Designing a minibinder for a thioredoxin family protein

How can a small protein grip a surface made mostly of loops, where hydrophobic side chains lie among hydroxyls, charges and exposed backbone? It must cover the greasy patches while giving the polar groups it buries new partners in place of water. That is the problem at this site on a thioredoxin family protein from Wenzhouxiangella. Every structure here is computed, and every binding verdict is a prediction from a modelled interface, not a measurement.

Target sequence: MLRKKFPLILILVALTWSCASASDEPEPLDTMTMHVFMSETCPHCRAQKPFLASLDASNPELEILHLEVMTTREHHELLRNMAGLHGVQPGSVPMIFFGGRVWTGDSRQIRREIADHVEDCLNGGCPL

Starting binder, 81 residues: DEDGPEYFAFPYIELDPERKVVSVEFYDGGRVEIELKYFESDEYIRIMRRALRERGLSDEEIEQILTTMRRLYDKYRRENQ

Structure prediction before any mutation:
């Protein structure tokens, strides 16, 4: 993109023509963030990764943060704070916060609920 | 009563090179530590498993903690060869 031919000249020209555009570069989508608290030693967290990768790929408005909690103090404290805001205690990993809801653990039912809530939030907004 | 499907206290685990320990800090402020010398053999496993069972953790929770402690020690050893 900027590297081939002469990106400097193209950059300058683009600045002078900076209409709103970028029709192929639309304004950034508003994104909703899913916080996935996990550990690298958690078998359920590893098993859940393909599901989360599929969910991410299917939903460009969704941002998934993978937050290791056992060796990263900032993430460990964030889990405490987010759990408190949702009226729960920190639970087993994986623990997922999205759209005002919390899921602890991993199962077919939990994955179905997560996918359904993501669709609800991204299509009609979440009734938080 | 139980809080939802299950409860697991997620400890923060840290290797302190100056004090030569690995520490495990629980959300309730409880703390368990073990000296790095016990990682030269598998002795840390026996010591920590006992301590963590006394806190009421399940075998699955304990194995996750022990594995994390080993990973921290192995990283430290590589960086301080």
């Amino acid at each position: 993109m900027l590297r081939k031919k002469f990106p400097l000249i193209l950059i300058l020209v683009a600045l002078t023509w900076s209409c709103a555009s970028a029709s192929d570069e639309p304004e950034p989508l508003d994104t909703m963030t899913m916080h996935v608290f996990m550990s690298e030693t958690c078998p359920h967290c590893r098993a859940q990764k393909p599901f989360l990768a599929s969910l991410d790929a299917s939903n460009p408005e969704l941002e998934i943060l993978h937050l290791e909690v056992m060796t990263t103090r900032e993430h460990h404290e964030l889990l405490r704070n987010m759990a408190g805001l949702h009226g729960v205690q920190p639970g087993s990993v994986p623990m997922i916060f999205f759209g005002g809801r919390v899921w602890t653990g991993d199962s077919r039912q939990i994955r179905r609920e997560i996918a359904d809530h993501v669709e609800d939030c991204l299509n009609g907004g979440c009734p938080l | 009563d139980e809080d939802g499907p299950e409860y697991f206290a997620f400890p923060y685990i840290e290797l302190d090179p100056e004090r030569k320990v690995v520490s495990v800090e629980f959300y309730d402020g409880g703390r368990v530590e073990i000296e790095l010398k016990y990682f030269e053999s598998d002795e840390y496993i026996r010591i920590m498993r006992r301590a963590l069972r006394e806190r009421g953790l399940s075998d699955e929770e304990i194995e996750q903690i022990l594995t994390t402690m080993r990973r921290l020690y192995d990283k430290y050893r590589r960086e301080n060869q």

The binder meets the target through two strands, nearby loops and its third helix. Each mutant is made from, and compared with, the current lead, which at first is the starting binder. Edits are always in the binder, and target residues are identified as such.

1. Y27→K replaces a loop tyrosine that hydrogen-bonds to target H76 and lies against target R80 and P90, while R71→K alters a third-helix salt bridge to target E40. Is predicted binding tighter, looser or the same? Far looser. The mutant has no reliable placement on the target. Since lysine preserves the charge at 71, losing the ring at 27 seems the likelier cause.

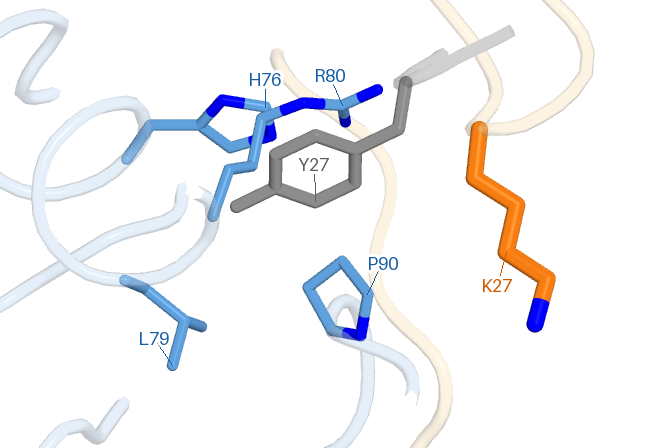
Y27→K near target H76, R80 and P90, with the old side chain gray, the new one orange and target residues blue. Each close-up shows one of several predicted models, with close polar atoms joined by dashes; the description keeps to bonds found in a majority of the models.

2. D3→V changes a loop residue with no lasting contact, and I13→T a first-strand residue whose backbone pairs with that of target M70. Are they harmful or helpful to the modelled complex? Harmful. The backbone bond survives, and V3 grazes target Q89. Isoleucine may support the strand better, but the contacts do not explain the loss.

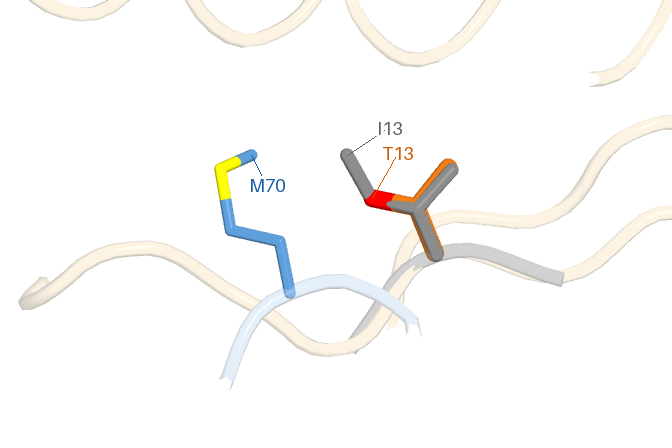
I13→T beside target M70.

3. D3→E lengthens that free loop residue, and F10→L replaces a loop ring resting on target M70, S92 and V93. If built, would this mutant be expected to outbind the current lead? Most likely, and by a wide margin. L10 still meets target M70 and V93, while E3 stays unengaged. Binder Y12 now reaches target M70, and binder E60 and E61 hydrogen-bond to target H44 and S92, respectively. The smaller leucine may let the binder settle closer, though neither edit is tested alone. Both are carried forward.

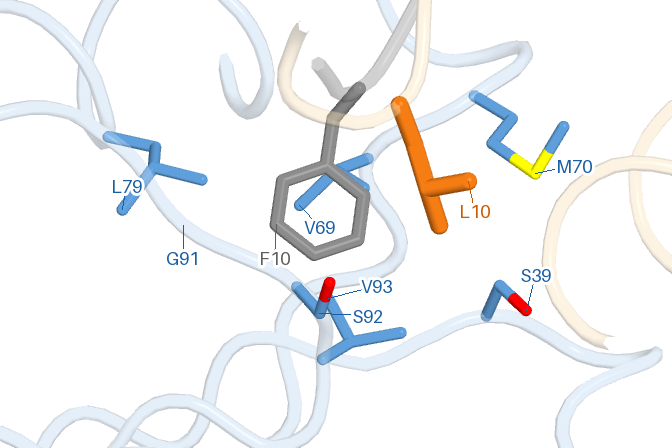
F10→L among target M70, S92 and V93.

4. Y27→W enlarges the ring that hydrogen-bonds to target H76, and E61→L replaces the third-helix partner of target S92. Is it true that they would impair recognition? True, predicted recognition suffers. W27 covers target H76, R80 and P90 without tyrosine's hydrogen bonds, and L61 makes no lasting contact. Lost polar pairing at either position could be responsible.

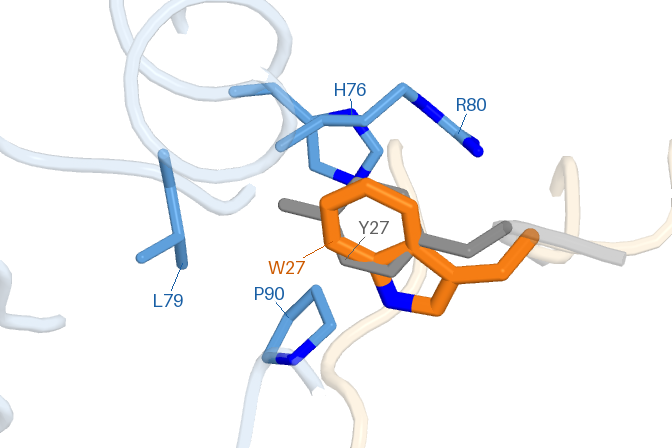
Y27→W against target H76, R80 and P90.

5. Y27→L and E61→Y change the same partners of target H76 and S92. What is the expected effect on binding? It probably diminishes. Y61 keeps a hydrogen bond to target S92, whereas L27 touches target H76, R80 and P90 but forms none. This suggests that covering the patch is only part of what Y27 contributes.

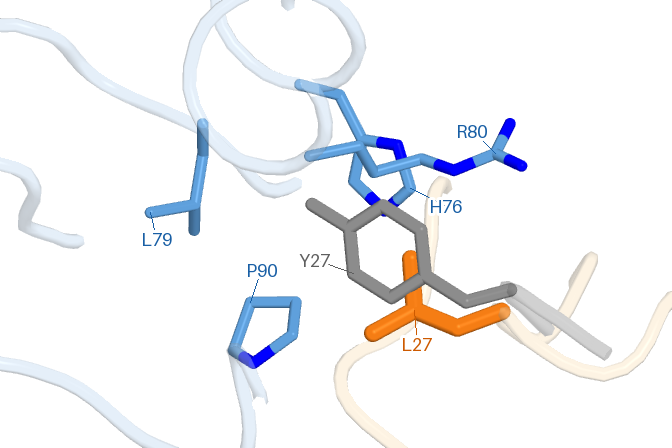
Y27→L against target H76, R80 and P90.

6. Y12→T shrinks a first-strand residue spanning target M70 through R73 and H76. Q64→N shortens a third-helix residue that hydrogen-bonds to target S39 and lies along target T41, C42 and P43. Is the mutant a weaker or stronger partner? Much weaker, the prediction says. The binder shifts, with T12 holding only target H76 and N64 only target T41. Both side chains are plausibly too short to cover their patches.

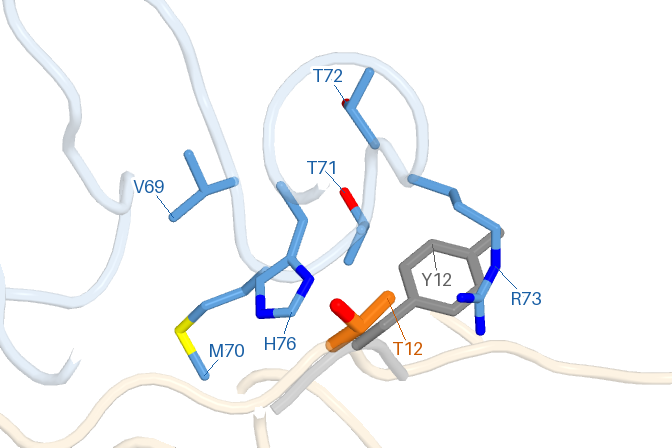
Y12→T near target M70, T71, T72, R73 and H76.

7. E25→A replaces a second-strand glutamate salt-bridged to target R73, and Y27→W again changes the partner of target H76. Tighter, looser or the same? Predicted binding is far looser. A25 loses touch with the target, although W27 spreads onto target L79 and G91. The drop exceeds that of the earlier tryptophan mutant, hinting that the salt bridge matters.

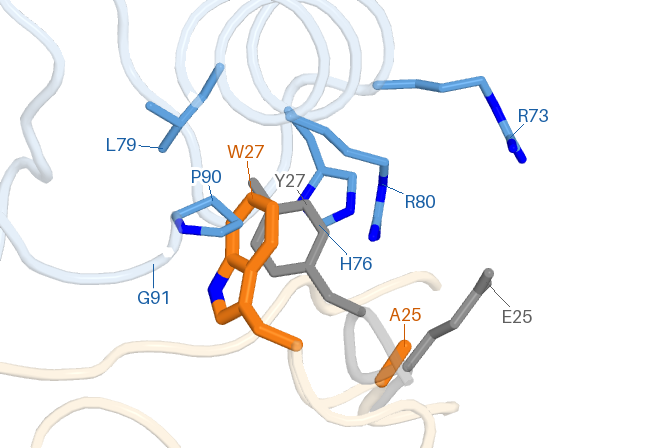
Y27→W and E25→A near target R73, H76, R80 and P90.

8. L10→D puts a charge where leucine meets target M70 and V93, and Y12→L replaces the ring spanning target M70 through R73 and H76. Does this harm or help the modelled complex? It harms it greatly. D10 hydrogen-bonds to the backbone of target V93, but neither new residue reaches target M70, and L12 also misses target T72. Reduced coverage and the cost of burying a carboxylate may both contribute.

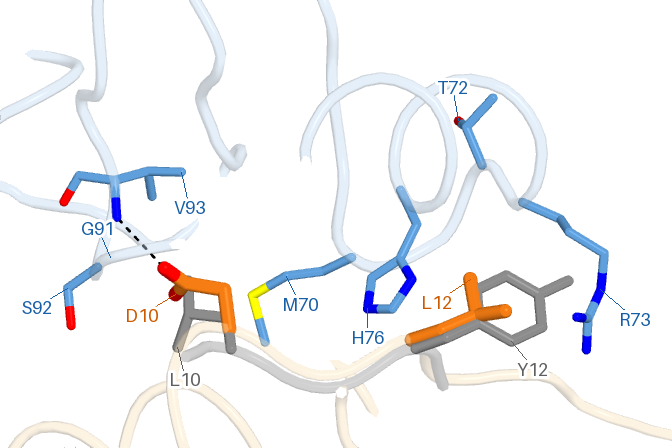
Y12→L and L10→D near target M70, R73, H76 and V93.

9. L10→Q makes the neighbour of target M70 and V93 polar, and Y27→S puts a small hydroxyl side chain where the ring meets target H76, R80 and P90. Would this mutant beat the current lead? Probably not, as its predicted binding falls far short. Q10 moves to target V69 and L79, and S27 only brushes target R80. Serine's hydroxyl presumably lacks the reach of tyrosine's.

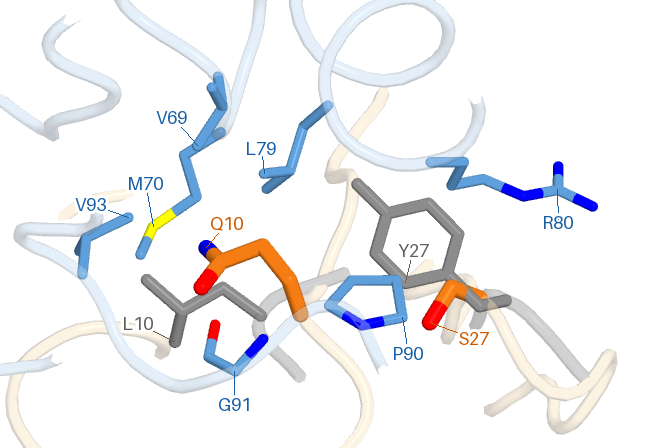
L10→Q and Y27→S near target V69, M70, L79 and R80.

10. Y12→H offers a smaller ring to the target stretch around R73, and T67→S trims a third-helix contact with target T41. Is it true that recognition would suffer? True, and severely in the prediction. No dependable bound arrangement emerges, so there are no new contacts to read. Histidine may be too small or polar here, though T67→S could share the blame.

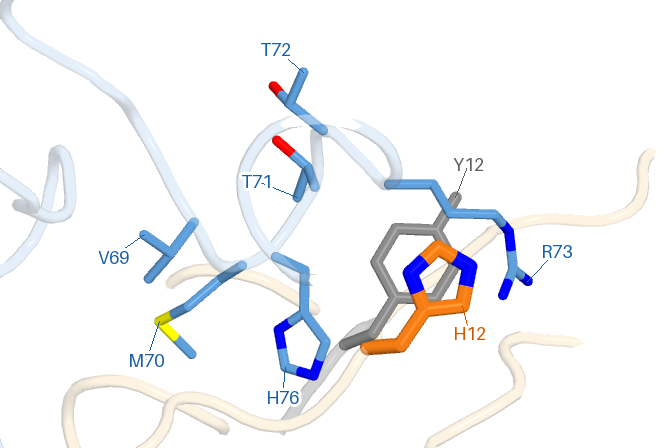
Y12→H overlaid on the current lead's pose, near target M70, R73 and H76.

11. E2→H changes a loop residue without a regular partner, and I13→M the residue whose backbone pairs with target M70. What should happen to binding? It is expected to fall sharply. H2 stays free and the backbone bond persists, but binder Y12 loses target M70 and binder E25 sits near the like-charged target E77. Losing isoleucine's branched, hydrophobic shape may disturb how the strand sits.

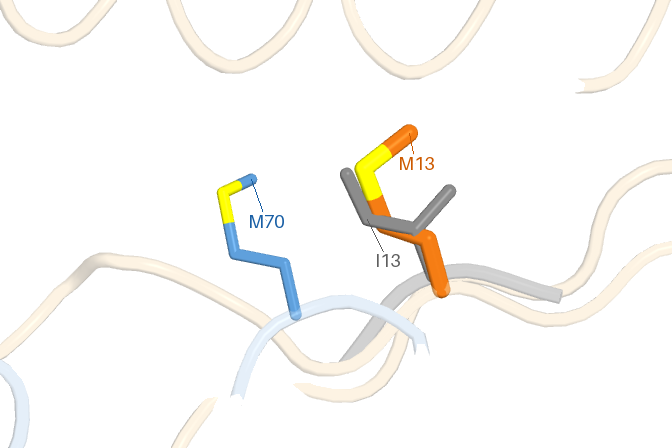
I13→M beside target M70.

12. Y12→D places an acid where the ring covers target R73 and its neighbours, and Q64→T shortens the residue along target T41, C42 and P43. Is this a weaker or stronger partner? A far weaker one, as modelled, with no trustworthy position on the target. A charge opposite to arginine's apparently cannot replace the ring's broad surface, and threonine may also suit the helix poorly.

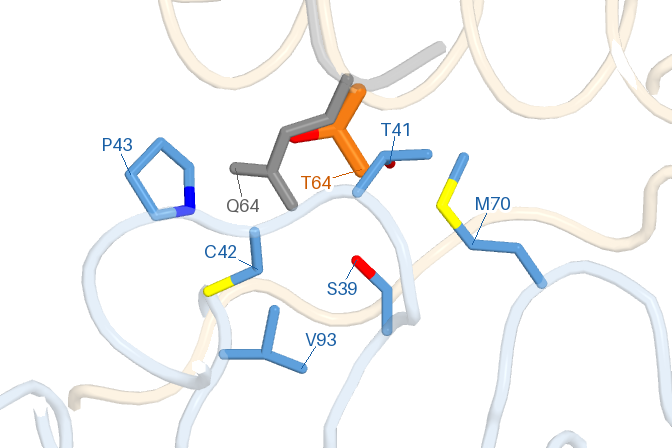
Q64→T overlaid on the current lead's pose, near target S39, T41, C42 and P43.

13. L10→N puts an amide beside target M70 and V93, and L72→Q another where the third helix meets target T71. Is predicted binding tighter, looser or the same? About the same, and the current lead stays. N10 touches target V69, S92 and V93 and hydrogen-bonds to the backbone of target G91, while Q72 keeps leucine's contact. Position 10 seems to accept a neutral polar group of about leucine's size when it finds a partner.

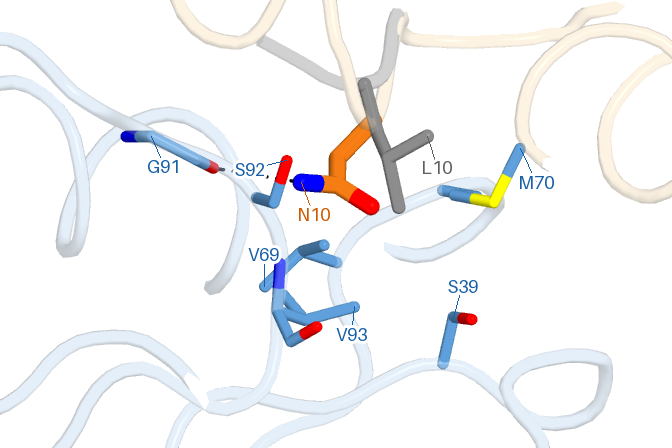
L10→N among target V69, G91, S92 and V93.

14. A9→L enlarges a loop residue against target P90 and G91, and Y12→Q puts a flexible amide in place of the ring beside target R73 and H76. Harmful or helpful? Very harmful to the predicted complex, which has no well-defined arrangement. Crowding at 9 is possible, but the result resembles the other losses of Y12.

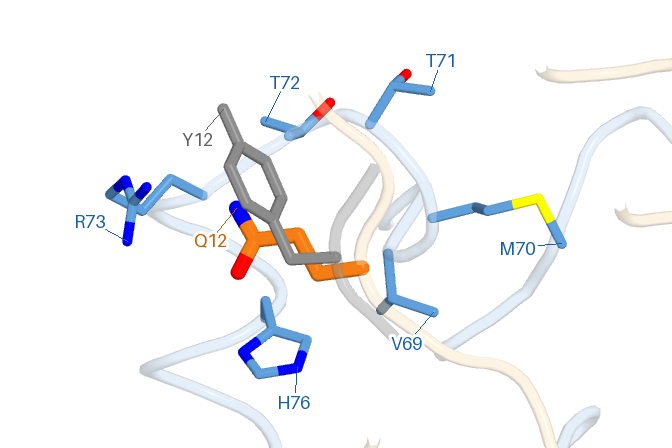
Y12→Q near target M70, T72, R73 and H76.

15. Y12→T takes the ring off target R73 and its neighbours, and E14→Q neutralises a first-strand glutamate salt-bridged to that arginine. If built, would this mutant outbind the current lead? Probably not, for it is predicted to trail far behind. The binder cannot be placed with any certainty. Because Y12→T also fares badly with E14 intact, the cost of losing the charge remains unknown.

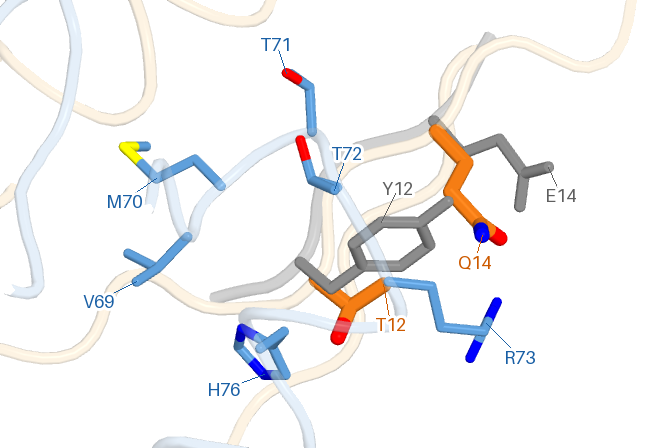
Y12→T and E14→Q overlaid on the current lead's pose, near target R73 and H76.

16. L36→F enlarges a first-helix residue with no lasting target contact, and Q64→M replaces the amide that hydrogen-bonds to target S39 and lies along target T41, C42 and P43. Is it true that they would impair recognition? Not true, as predicted recognition improves. M64 keeps the backbone bond to target T41 and nestles against target T41, C42 and V93. Its long, nonpolar chain may suit this patch, though F36, still off the interface, could help from within the fold. Both edits join the current lead.

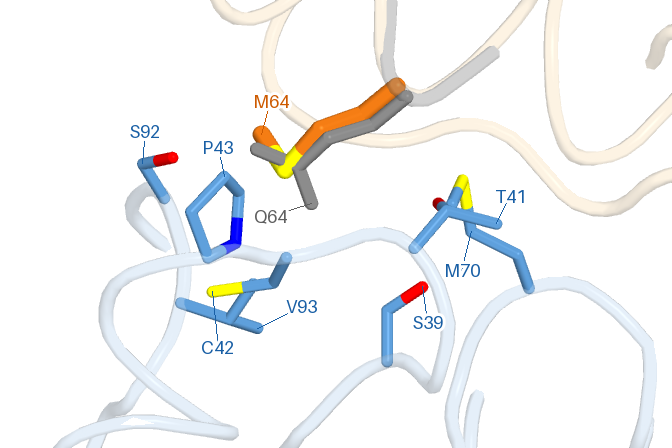
Q64→M among target S39, T41, C42 and V93.

17. Y7→R changes an unengaged loop residue, and R71→N shortens an arginine that now rests on target T41. What is the expected binding outcome? Probably no change, and neither edit is kept. R7 skims target P90 and N71 skims target T41, against which binder M64 no longer packs. Neither edited position seems to bear much load, unless their effects cancel.

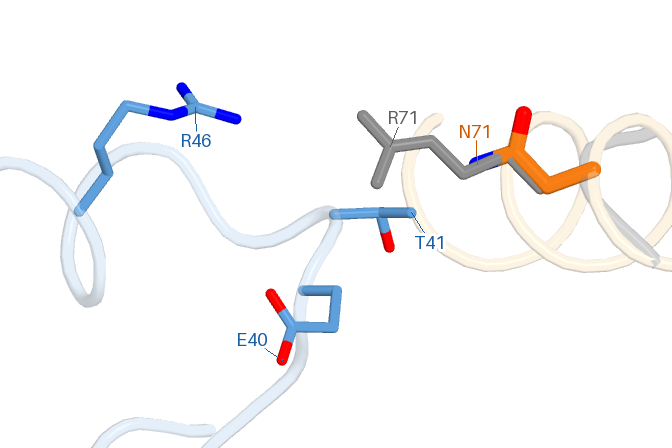
R71→N near target E40, T41 and R46.

18. E6→S alters a loop residue grazing target Q89, and T68→Y enlarges a third-helix residue that hydrogen-bonds to target T41 and touches target M70. Is the mutant a weaker or stronger partner? Much weaker, it appears from the model. Yet S6 reaches target H44 and D106, and Y68 hydrogen-bonds to target S39 while touching target T41, M70 and T71. These contacts do not explain the loss, though the ring may be too bulky.

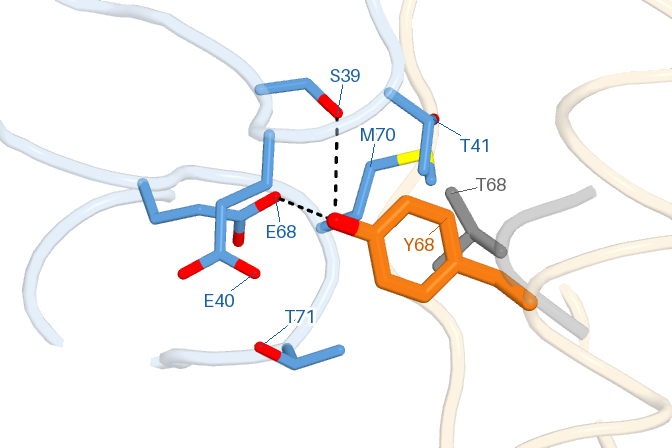
T68→Y among target S39, T41, M70 and T71.

19. Y12→F removes the hydroxyl from the ring on target T71, T72, R73 and H76, and I13→A trims a side chain now touching target M70. Tighter, looser or the same? Predicted binding is looser. F12 covers the same residues plus target M70, and A13 keeps only its backbone bond. The binder shifts, however, and its Y27 loses some of its hold on target H76 and R80. Keeping a full-sized ring may limit the damage, but either edit could cause the shift.

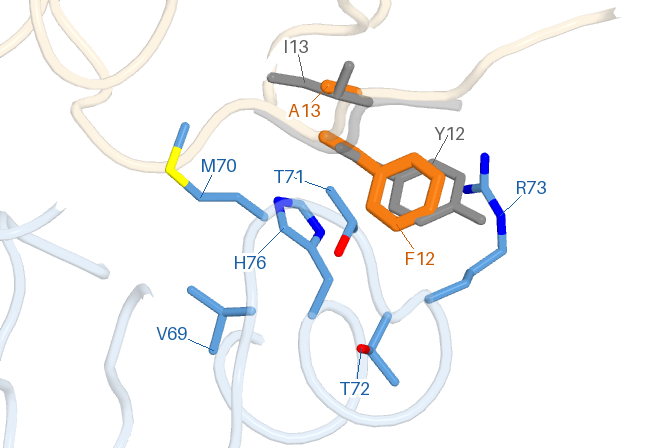
Y12→F and I13→A near target M70, T71, R73 and H76.

The best design overall is mutant 16, which carries D3→E, F10→L, L36→F and Q64→M. Its interface is modelled with confidence, and it is predicted to bind far better than the starting binder.

Final sequence: DEEGPEYFALPYIELDPERKVVSVEFYDGGRVEIEFKYFESDEYIRIMRRALRERGLSDEEIEMILTTMRRLYDKYRRENQ

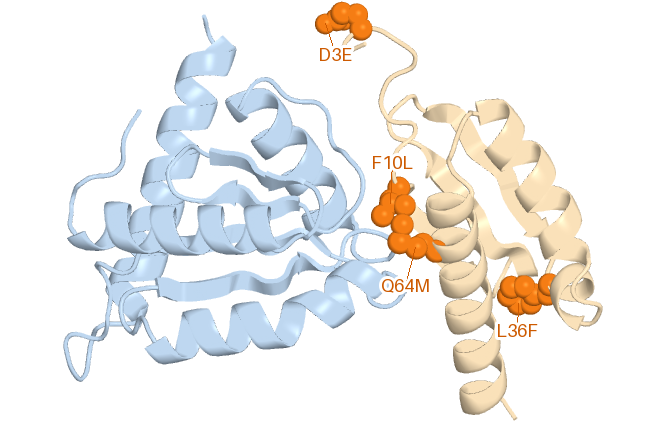
The final complex, with the target pale blue, the binder pale orange and side chains that differ from the start as orange spheres.

What does this target want from a binder? The predictions favor tyrosines at binder positions 12 and 27, the first lying across target T71, T72, R73 and H76, the second combining hydrogen bonds with cover of target H76, R80 and P90. They also favor isoleucine at 13, its backbone paired with target M70, and glutamates at 14 and 25 facing target R73, with better evidence for 25.

Around target T41, M70 and V93, the predictions favor a medium-sized neutral residue at binder position 10 (leucine, with asparagine tolerated), methionine at 64 and a compact threonine at 68. Binder positions 7, 71 and 72 look more forgiving. Because the edits come in pairs, each preference is an inference. On that footing, the predictions argue against replacing either interface tyrosine, removing the acids beside target R73, placing an acid at 10 or adding bulk at 68.